The target is the nitrogen regulatory protein P-II from Acaryochloris.

Target sequence: MAQMRTITAFIRPQQCDQVKLVLVQLGIIDITLSDVKGFGRQQGSLQQYRGSDAEIRLHRKLKVEVKVDEEMVAPVVEKITFAARTGQVGDGKIFVSPLQKVVQVRTGEERVELA

Starting minibinder sequence: SPDEEAREAAMRALAEIVIDYLESQGYKDVEVYALVDESGENIYLQIFAKLPDDPNEELVLVLEVRNGEVAMLEASGPGAEEAQEAVREALESQ

A model of the two together, with the target as the first chain:
């Protein structure tokens, strides 16, 4: 039984079309998109003067979530990475998570990850 | 708009509490991704952090705050149980 993984990518909204295109080309059509606010500590101009002044900054991100078989993780991550990259700080991150249980809401049927 | 500003302020306040707390506990590269539902009443946070001793593993927390109260908080990854308890405590002390 193939194991599944959740891939969660936080990317610039401007790269949405490129990322959607590569996912569709890989045969992935069940794509969840959410507008999110990203928060993280980054150095402000005064931060280089005193390291304790890093501010928590707000950035607009698009959350892209897909579920894939484990064998597809590497190619999907690679394609999202290339499609979303601009080369600038703030390009985003991709997280890969195990998927322990899937429950179909309509029927109550469930699939549990085998250890 | 004033409603959007209020929602962003609420998200920032929650994120600052979580980031500051996790950093105080030694976690690195802490990031929070937040959204507010269409009703404006629920804030959902997904939090990611790394342990300094295990850079290949991520702590993940999922948090729902409803009307200023923690409605759901779950964690997975290294230190998840301790982080879950600690983050709940930090948020409740507000």
């Amino acid at each position: 039984m193939a194991q599944m993984r959740t891939i969660t990518a936080f990317i610039r909204p401007q790269q949405c079309d490129q990322v959607k295109l590569v996912l569709v080309q890989l045969g992935i059509i069940d794509i969840t998109l959410s507008d999110v606010k990203g928060f993280g500590r980054q150095q402000g101009s005064l931060q280089q003067y005193r390291g304790s002044d890093a501010e928590i900054r707000l950035h607009r991100k698009l959350k892209v979530e897909v579920k894939v078989d484990e064998e597809m993780v590497a190619p999907v991550v690679e394609k999202i990475t290339f499609a979303a990259r601009t080369g600038q700080v703030g390009d985003g991150k991709i997280f890969v998570s195990p998927l322990q249980k899937v429950v179909q809401v309509r029927t109550g049927e469930e699939r549990v990850e085998l250890a | 708009s004033p409603d959007e500003e209020a929602r962003e302020a609420a998200m920032r306040a929650l994120a600052e509490i979580v980031i500051d707390y996790l950093e105080s506990q030694g976690y690195k590269d802490v990031e929070v991704y937040a959204l507010v539902d269409e009703s404006g009443e629920n804030i959902y946070l997904q939090i990611f952090a790394k342990l300094p001793d295990d850079p290949n593993e991520e702590l993940v927390l999922v948090l729902e705050v409803r009307n200023g109260e923690v409605a759901m908080l779950e964690a997975s990854g290294p230190g998840a149980e301790e982080a879950q308890e600690a983050v709940r405590e930090a948020l409740e002390s507000q």

All structures and outcomes described here are computed predictions, and none rests on a measured affinity.

Variant Tyr33Glu, altered in strand 1 of the binder, behaves in the model as a severely compromised binder. In the starting design, Tyr33 lies against target Phe10, Val36, Gly38 and Lys61, whereas the glutamate variant cannot be placed reliably. A charged carboxylate is probably a poor substitute for a ring on this largely nonpolar patch. The starting sequence remains the working design, against which each variant is compared.

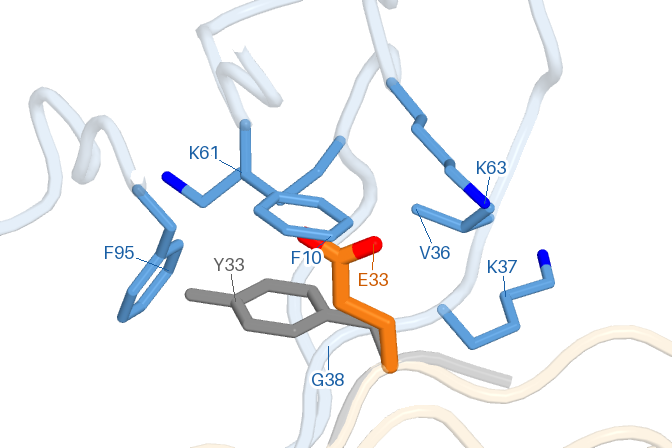
Tyr33Glu laid onto the earlier pose near target Phe10, Val36 and Lys61, with the old side chain gray, the new one orange and target residues blue. In every panel, a dashed line is a polar contact in that particular model; some don't hold up in repeat predictions, and the text doesn't count them.

Given Tyr33Trp at the same position, the model expects diminished binding, and tyrosine is kept. Tryptophan preserves aromatic character, yet the binding geometry becomes uncertain. Its larger indole may not fit the space that tyrosine occupies between target Phe10 and Lys61.

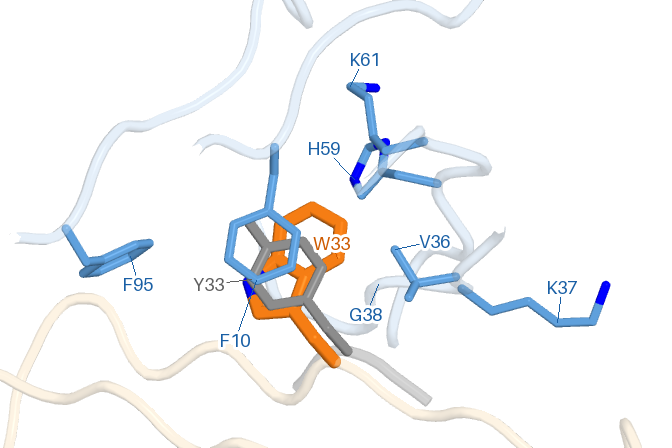
Tyr33Trp among target Phe10, Val36, Gly38 and Lys61.

Weaker binding is also computed for Tyr33Val, which is set aside. Again no dependable pose emerges. Valine is nonpolar and well suited to a strand, but is presumably too short to cover the surface reached by the tyrosine ring.

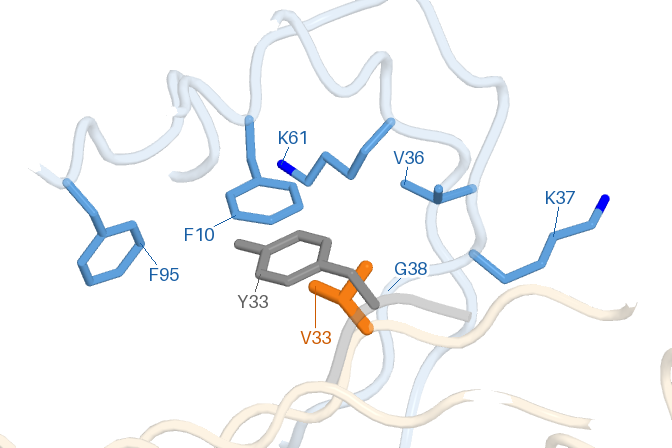
Tyr33Val with target Phe10, Val36, Gly38 and Lys61.

The predicted effect of Ala34Gln, one residue further along strand 1, is a large reduction in target engagement, so alanine stays. The backbone of Ala34 hydrogen-bonds to that of target Lys37, pairing strands of the two proteins. The variant has no trustworthy placement, which suggests that a long polar side chain is hard to accommodate where the chains approach so closely.

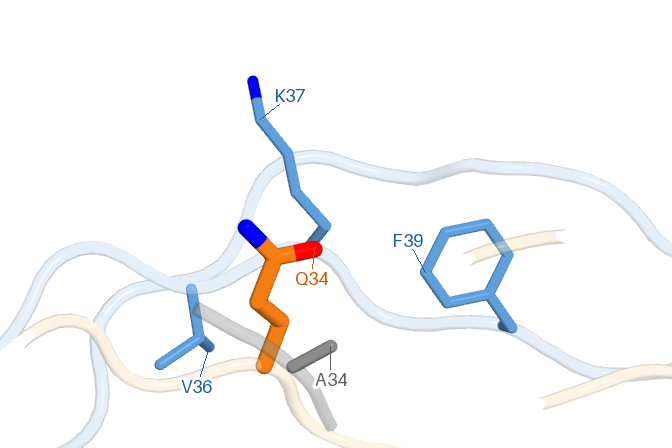
Ala34Gln laid onto the earlier pose, beside target Val36, Lys37 and Phe39.

Glu58Leu, in strand 3, likely makes the design a much tighter binder. Both the old and the new side chain rest against target Phe95, so the contact changes in chemistry while keeping its partner. Leucine plausibly offers the phenyl ring a hydrophobic surface without the cost of stripping water from a carboxylate. This variant becomes the working design.

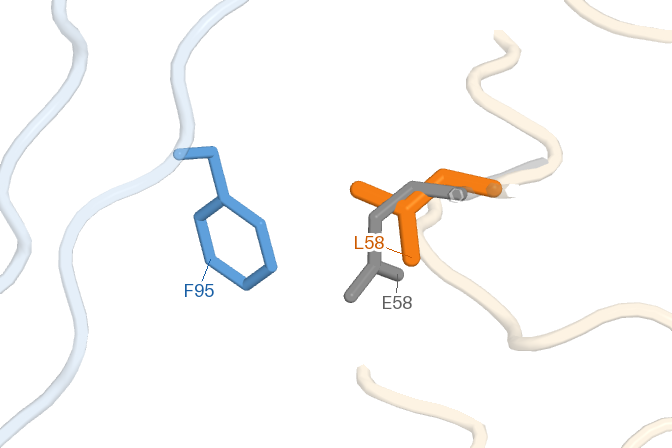
Glu58Leu next to target Phe95.

Variant Ser76Gln, in strand 4, is predicted to behave much like the working design. Serine only grazes target Pro98, and glutamine extends this marginal contact to Ser97 without forming a firm interaction. The substitution is not adopted.

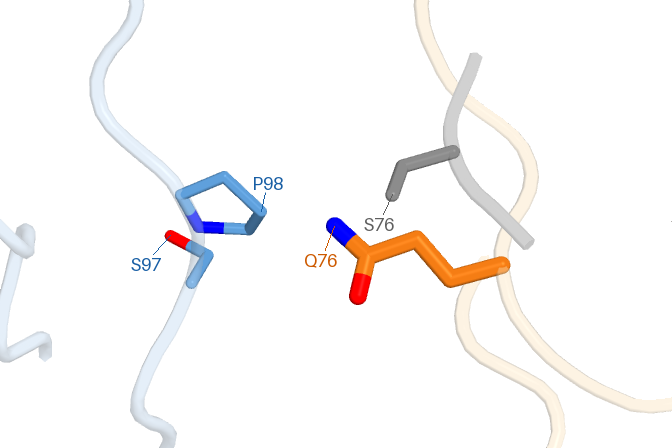
Ser76Gln with target Ser97 and Pro98.

Given Glu8Val in helix 1, the model expects essentially unaltered binding. Glu8 forms a salt bridge with target Lys37 and leans on target Leu58, while valine scarcely reaches either. The ion pair therefore seems to contribute little, as is common for salt bridges exposed to water. Glu8 is retained.

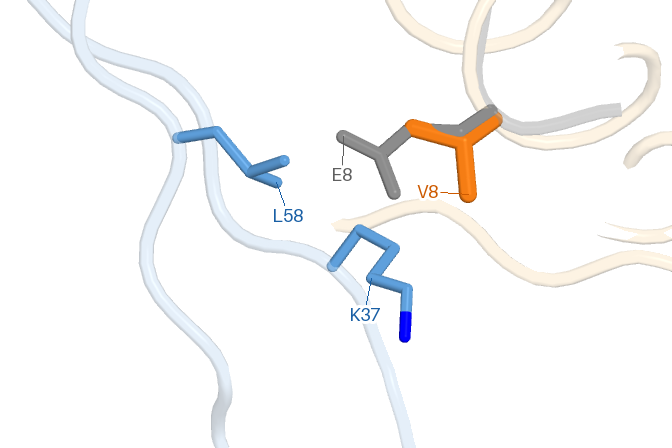
Glu8Val with target Lys37 and Leu58.

For Gln46Tyr, in strand 2, the computation indicates tighter binding. Glutamine hydrogen-bonds to target Lys63, and tyrosine preserves that bond while adding ring contacts with target Phe10 and Phe95. Nearby, binder Tyr33 gains contact with target Lys61, and binder Phe48 takes over from Glu31 in packing against target Lys93. Fuller coverage of the target's aromatic patch is the likely benefit. The working design now carries Gln46Tyr/Glu58Leu.

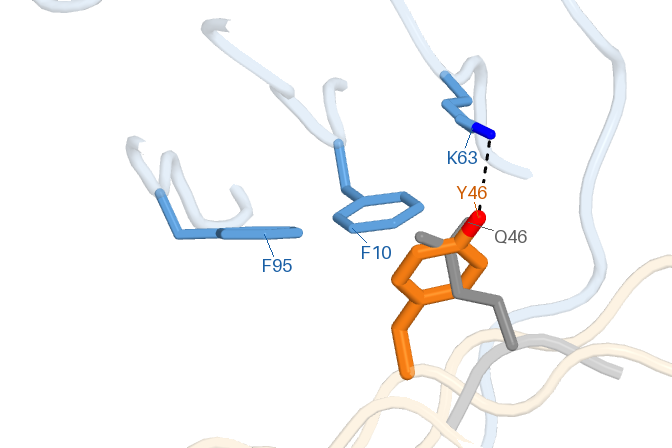
Gln46Tyr among target Phe10, Lys63 and Phe95.

The modelled effect of Val32Tyr, in strand 1, is sharply reduced engagement, and it is rejected. Val32 takes part in the strand pairing through a main-chain hydrogen bond with target Phe39. With tyrosine the model finds no convincing bound arrangement, perhaps because the bulky ring crowds this junction.

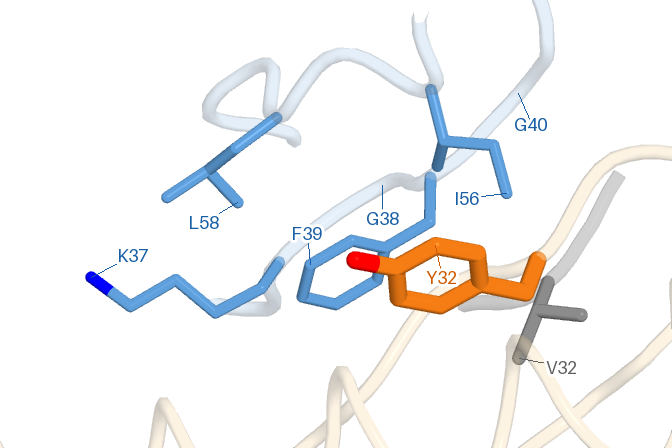
Val32Tyr laid onto the earlier pose, near target Gly38, Phe39, Gly40 and Ile56.

Tyr33Phe likely makes the binder neither tighter nor looser. In the working design, Tyr33 contacts target Phe10, Gly38 and Lys61; phenylalanine keeps these and also meets target Val36 and Lys93. Read alongside the glutamate, tryptophan and valine designs, this suggests that the site favors a six-membered aromatic ring and has little need of the hydroxyl. Tyrosine stays in place.

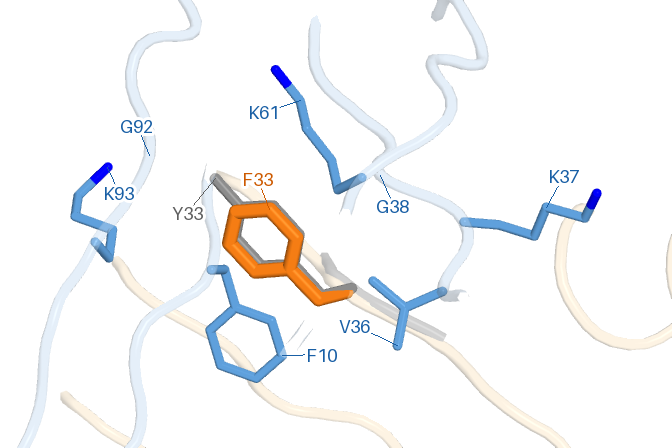
Tyr33Phe with target Phe10, Val36, Gly38, Lys61 and Lys93.

Variant Glu74Ala, in strand 4, is modelled as equivalent to the working design and is not carried forward. Glutamate merely brushes target Ser97, and alanine makes no persistent contact, so shortening the side chain appears to remove little from this interface.

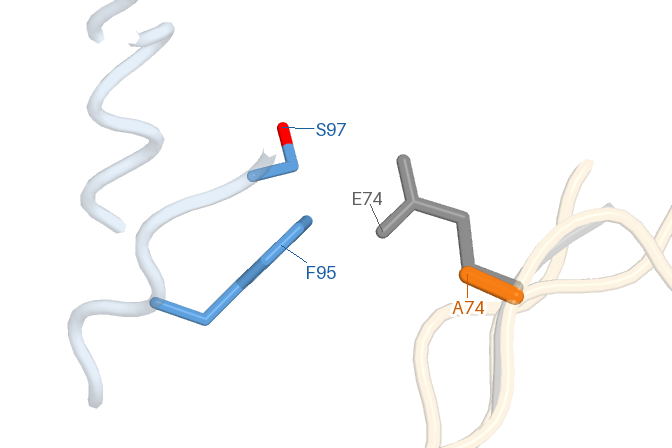
Glu74Ala with target Phe95 and Ser97.

With Arg12Met in helix 1, binding is expected to stay about the same. Arginine lies against target Phe39 and hydrogen-bonds to the backbone of target Ile56. Methionine loses the bond but keeps the packing, and binder Ala34 also comes into contact with Phe39. Either the bond matters little or the nonpolar contacts offset its loss. The working design keeps arginine.

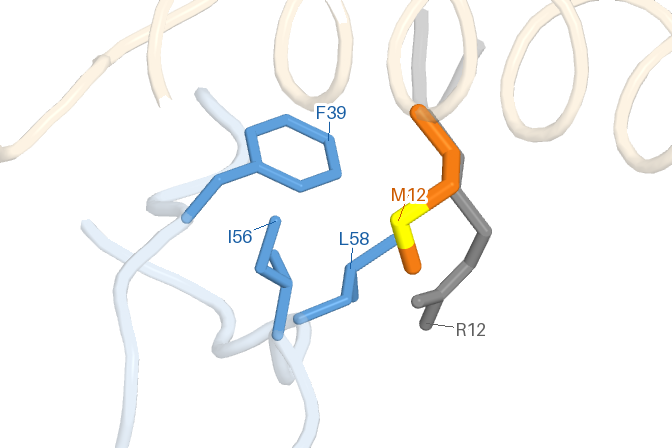
Arg12Met near target Phe39, Ile56 and Leu58.

Essentially unaltered binding is computed for Glu69Asp, in strand 4. Neither side chain engages the target consistently, and the substitution conserves the negative charge, so there is little reason for the interface to respond. It is not taken up.

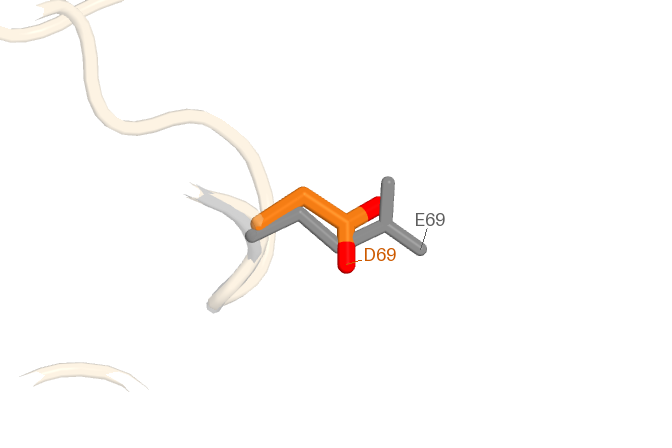
Glu69Asp, with the old binder laid onto the new pose and no target residue close enough to draw.

Under Val32Leu, in strand 1, predicted engagement is comparable to that of the working design. Leucine maintains the main-chain hydrogen bond with target Phe39 and adds packing against the same residue, to no evident advantage. The position apparently tolerates a slightly larger aliphatic group, though not the rigid, polar-tipped ring of tyrosine. Valine is retained.

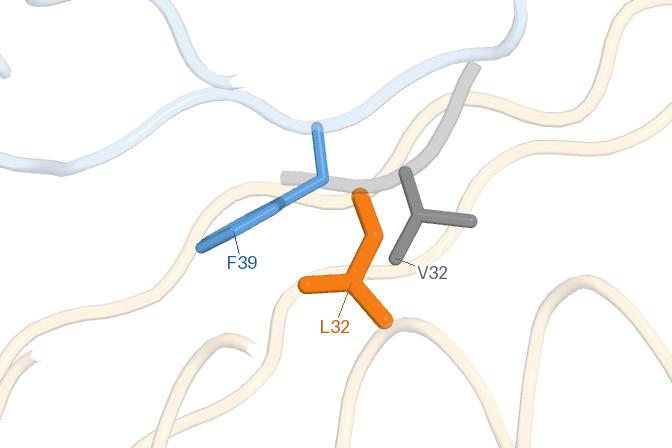
Val32Leu beside target Phe39.

Tyr46Phe, in strand 2, likely leaves the binder about as tight as before. Phenylalanine cannot hydrogen-bond to target Lys63, but it rests against that residue and still contacts target Phe10 and Phe95. This supports the inference that the gain over glutamine comes mainly from the ring. Tyr46 remains in the working design.

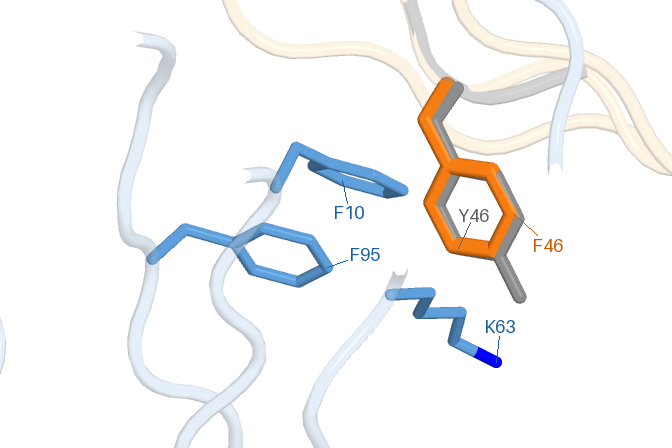
Tyr46Phe among target Phe10, Lys63 and Phe95.

Variant Ile19Lys, in helix 1, is predicted to be a greatly compromised binder and is discarded. Isoleucine sits against target Phe39 and Ile56, whereas lysine retains only a glancing contact with Ile56. Binder Asp20 and Glu23 also lose their salt bridges to target Arg41, and a new hydrogen bond from binder Glu74 to target Ser97 does not compensate. A positive charge here probably disrupts both the hydrophobic contact and the neighboring ion pairs.

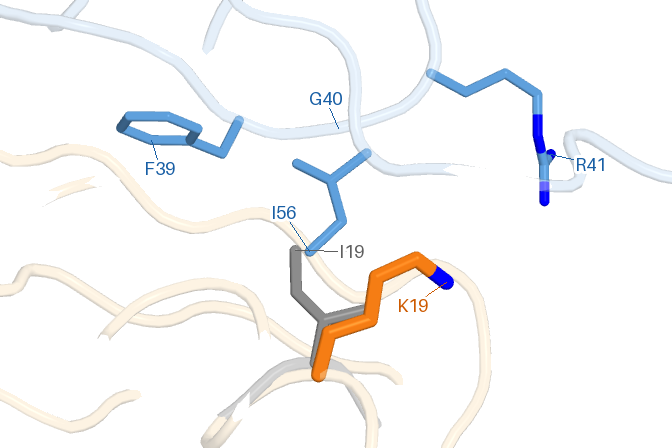
Ile19Lys with target Phe39, Gly40, Arg41 and Ile56.

Given Ser76Gln again, now on the Gln46Tyr/Glu58Leu background, the model expects improved binding. Serine has no lasting target contact in this setting, while glutamine reaches the backbone of target Val96 and hydrogen-bonds to it. The only sequence difference from the earlier, neutral comparison is binder Tyr46, which may settle the sheet so that this bond comes within reach. Ser76Gln joins the working design.

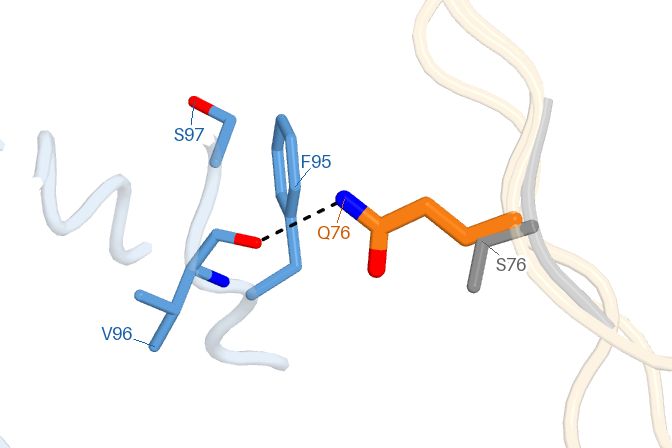
Ser76Gln near target Phe95, Val96 and Ser97.

The predicted effect of Glu74Ala, repeated with Gln76 present, is reduced engagement, so glutamate is kept. Glu74 skims the target from Phe95 to Pro98, and alanine holds no stable contact there. Such light contacts do not fully explain the loss. Because the same substitution is neutral alongside Ser76, Glu74 may help to support its strand neighbor Gln76.

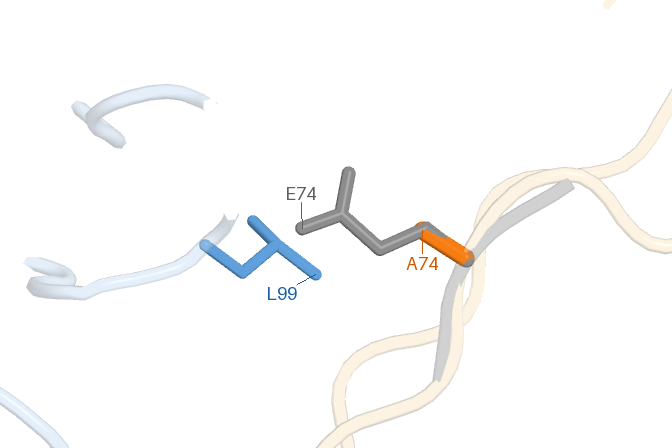
Glu74Ala, with the old binder laid onto the new pose and target Leu99 drawn.

The best design of the series is Gln46Tyr/Glu58Leu/Ser76Gln, which has a confidently modelled interface and is predicted to bind far better than the starting design.

Final sequence: SPDEEAREAAMRALAEIVIDYLESQGYKDVEVYALVDESGENIYLYIFAKLPDDPNELLVLVLEVRNGEVAMLEAQGPGAEEAQEAVREALESQ

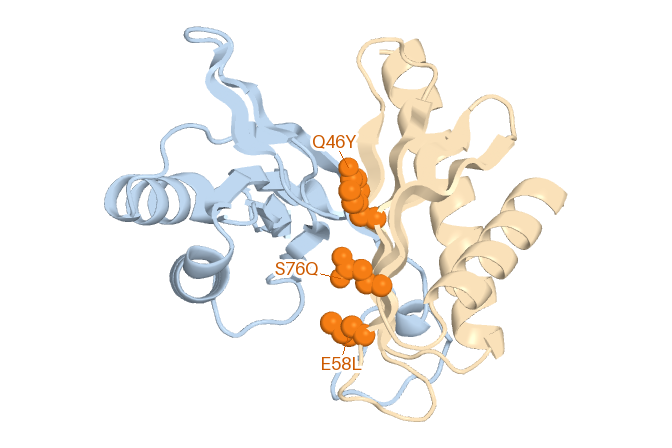
The whole final complex, with the target pale blue, the binder pale orange and side chains that differ from the start as orange spheres.

The predictions favor a binder that pairs a strand with the target and surrounds that pairing with well-fitted nonpolar side chains. Binder positions 32 and 34 supply the backbone hydrogen bonds to target Phe39 and Lys37, and are best served by valine or leucine at 32 and alanine at 34. Tyrosine or phenylalanine at binder positions 33 and 46, together with Phe48, covers the patch around target Phe10 and Phe95. Leucine is strongly preferred to glutamate at binder position 58, although in the final model binder Val60 and Val62 contact Phe95 in its place, leaving its precise role uncertain.

On helix 1, the favored arrangement keeps hydrophobic Ile19 against target Phe39 and Ile56, with acidic Asp20 and Glu23 facing target Arg41. On strand 4, glutamine at 76 helps once Tyr46 is present, and Glu74 is then worth keeping. Binder positions 8, 12 and 69 tolerate the substitutions examined. The predictions disfavor charge at binder positions 19 and 33, a side chain at 33 that is either much smaller or bulkier than tyrosine, and large polar residues at 32 and 34 where the strands meet.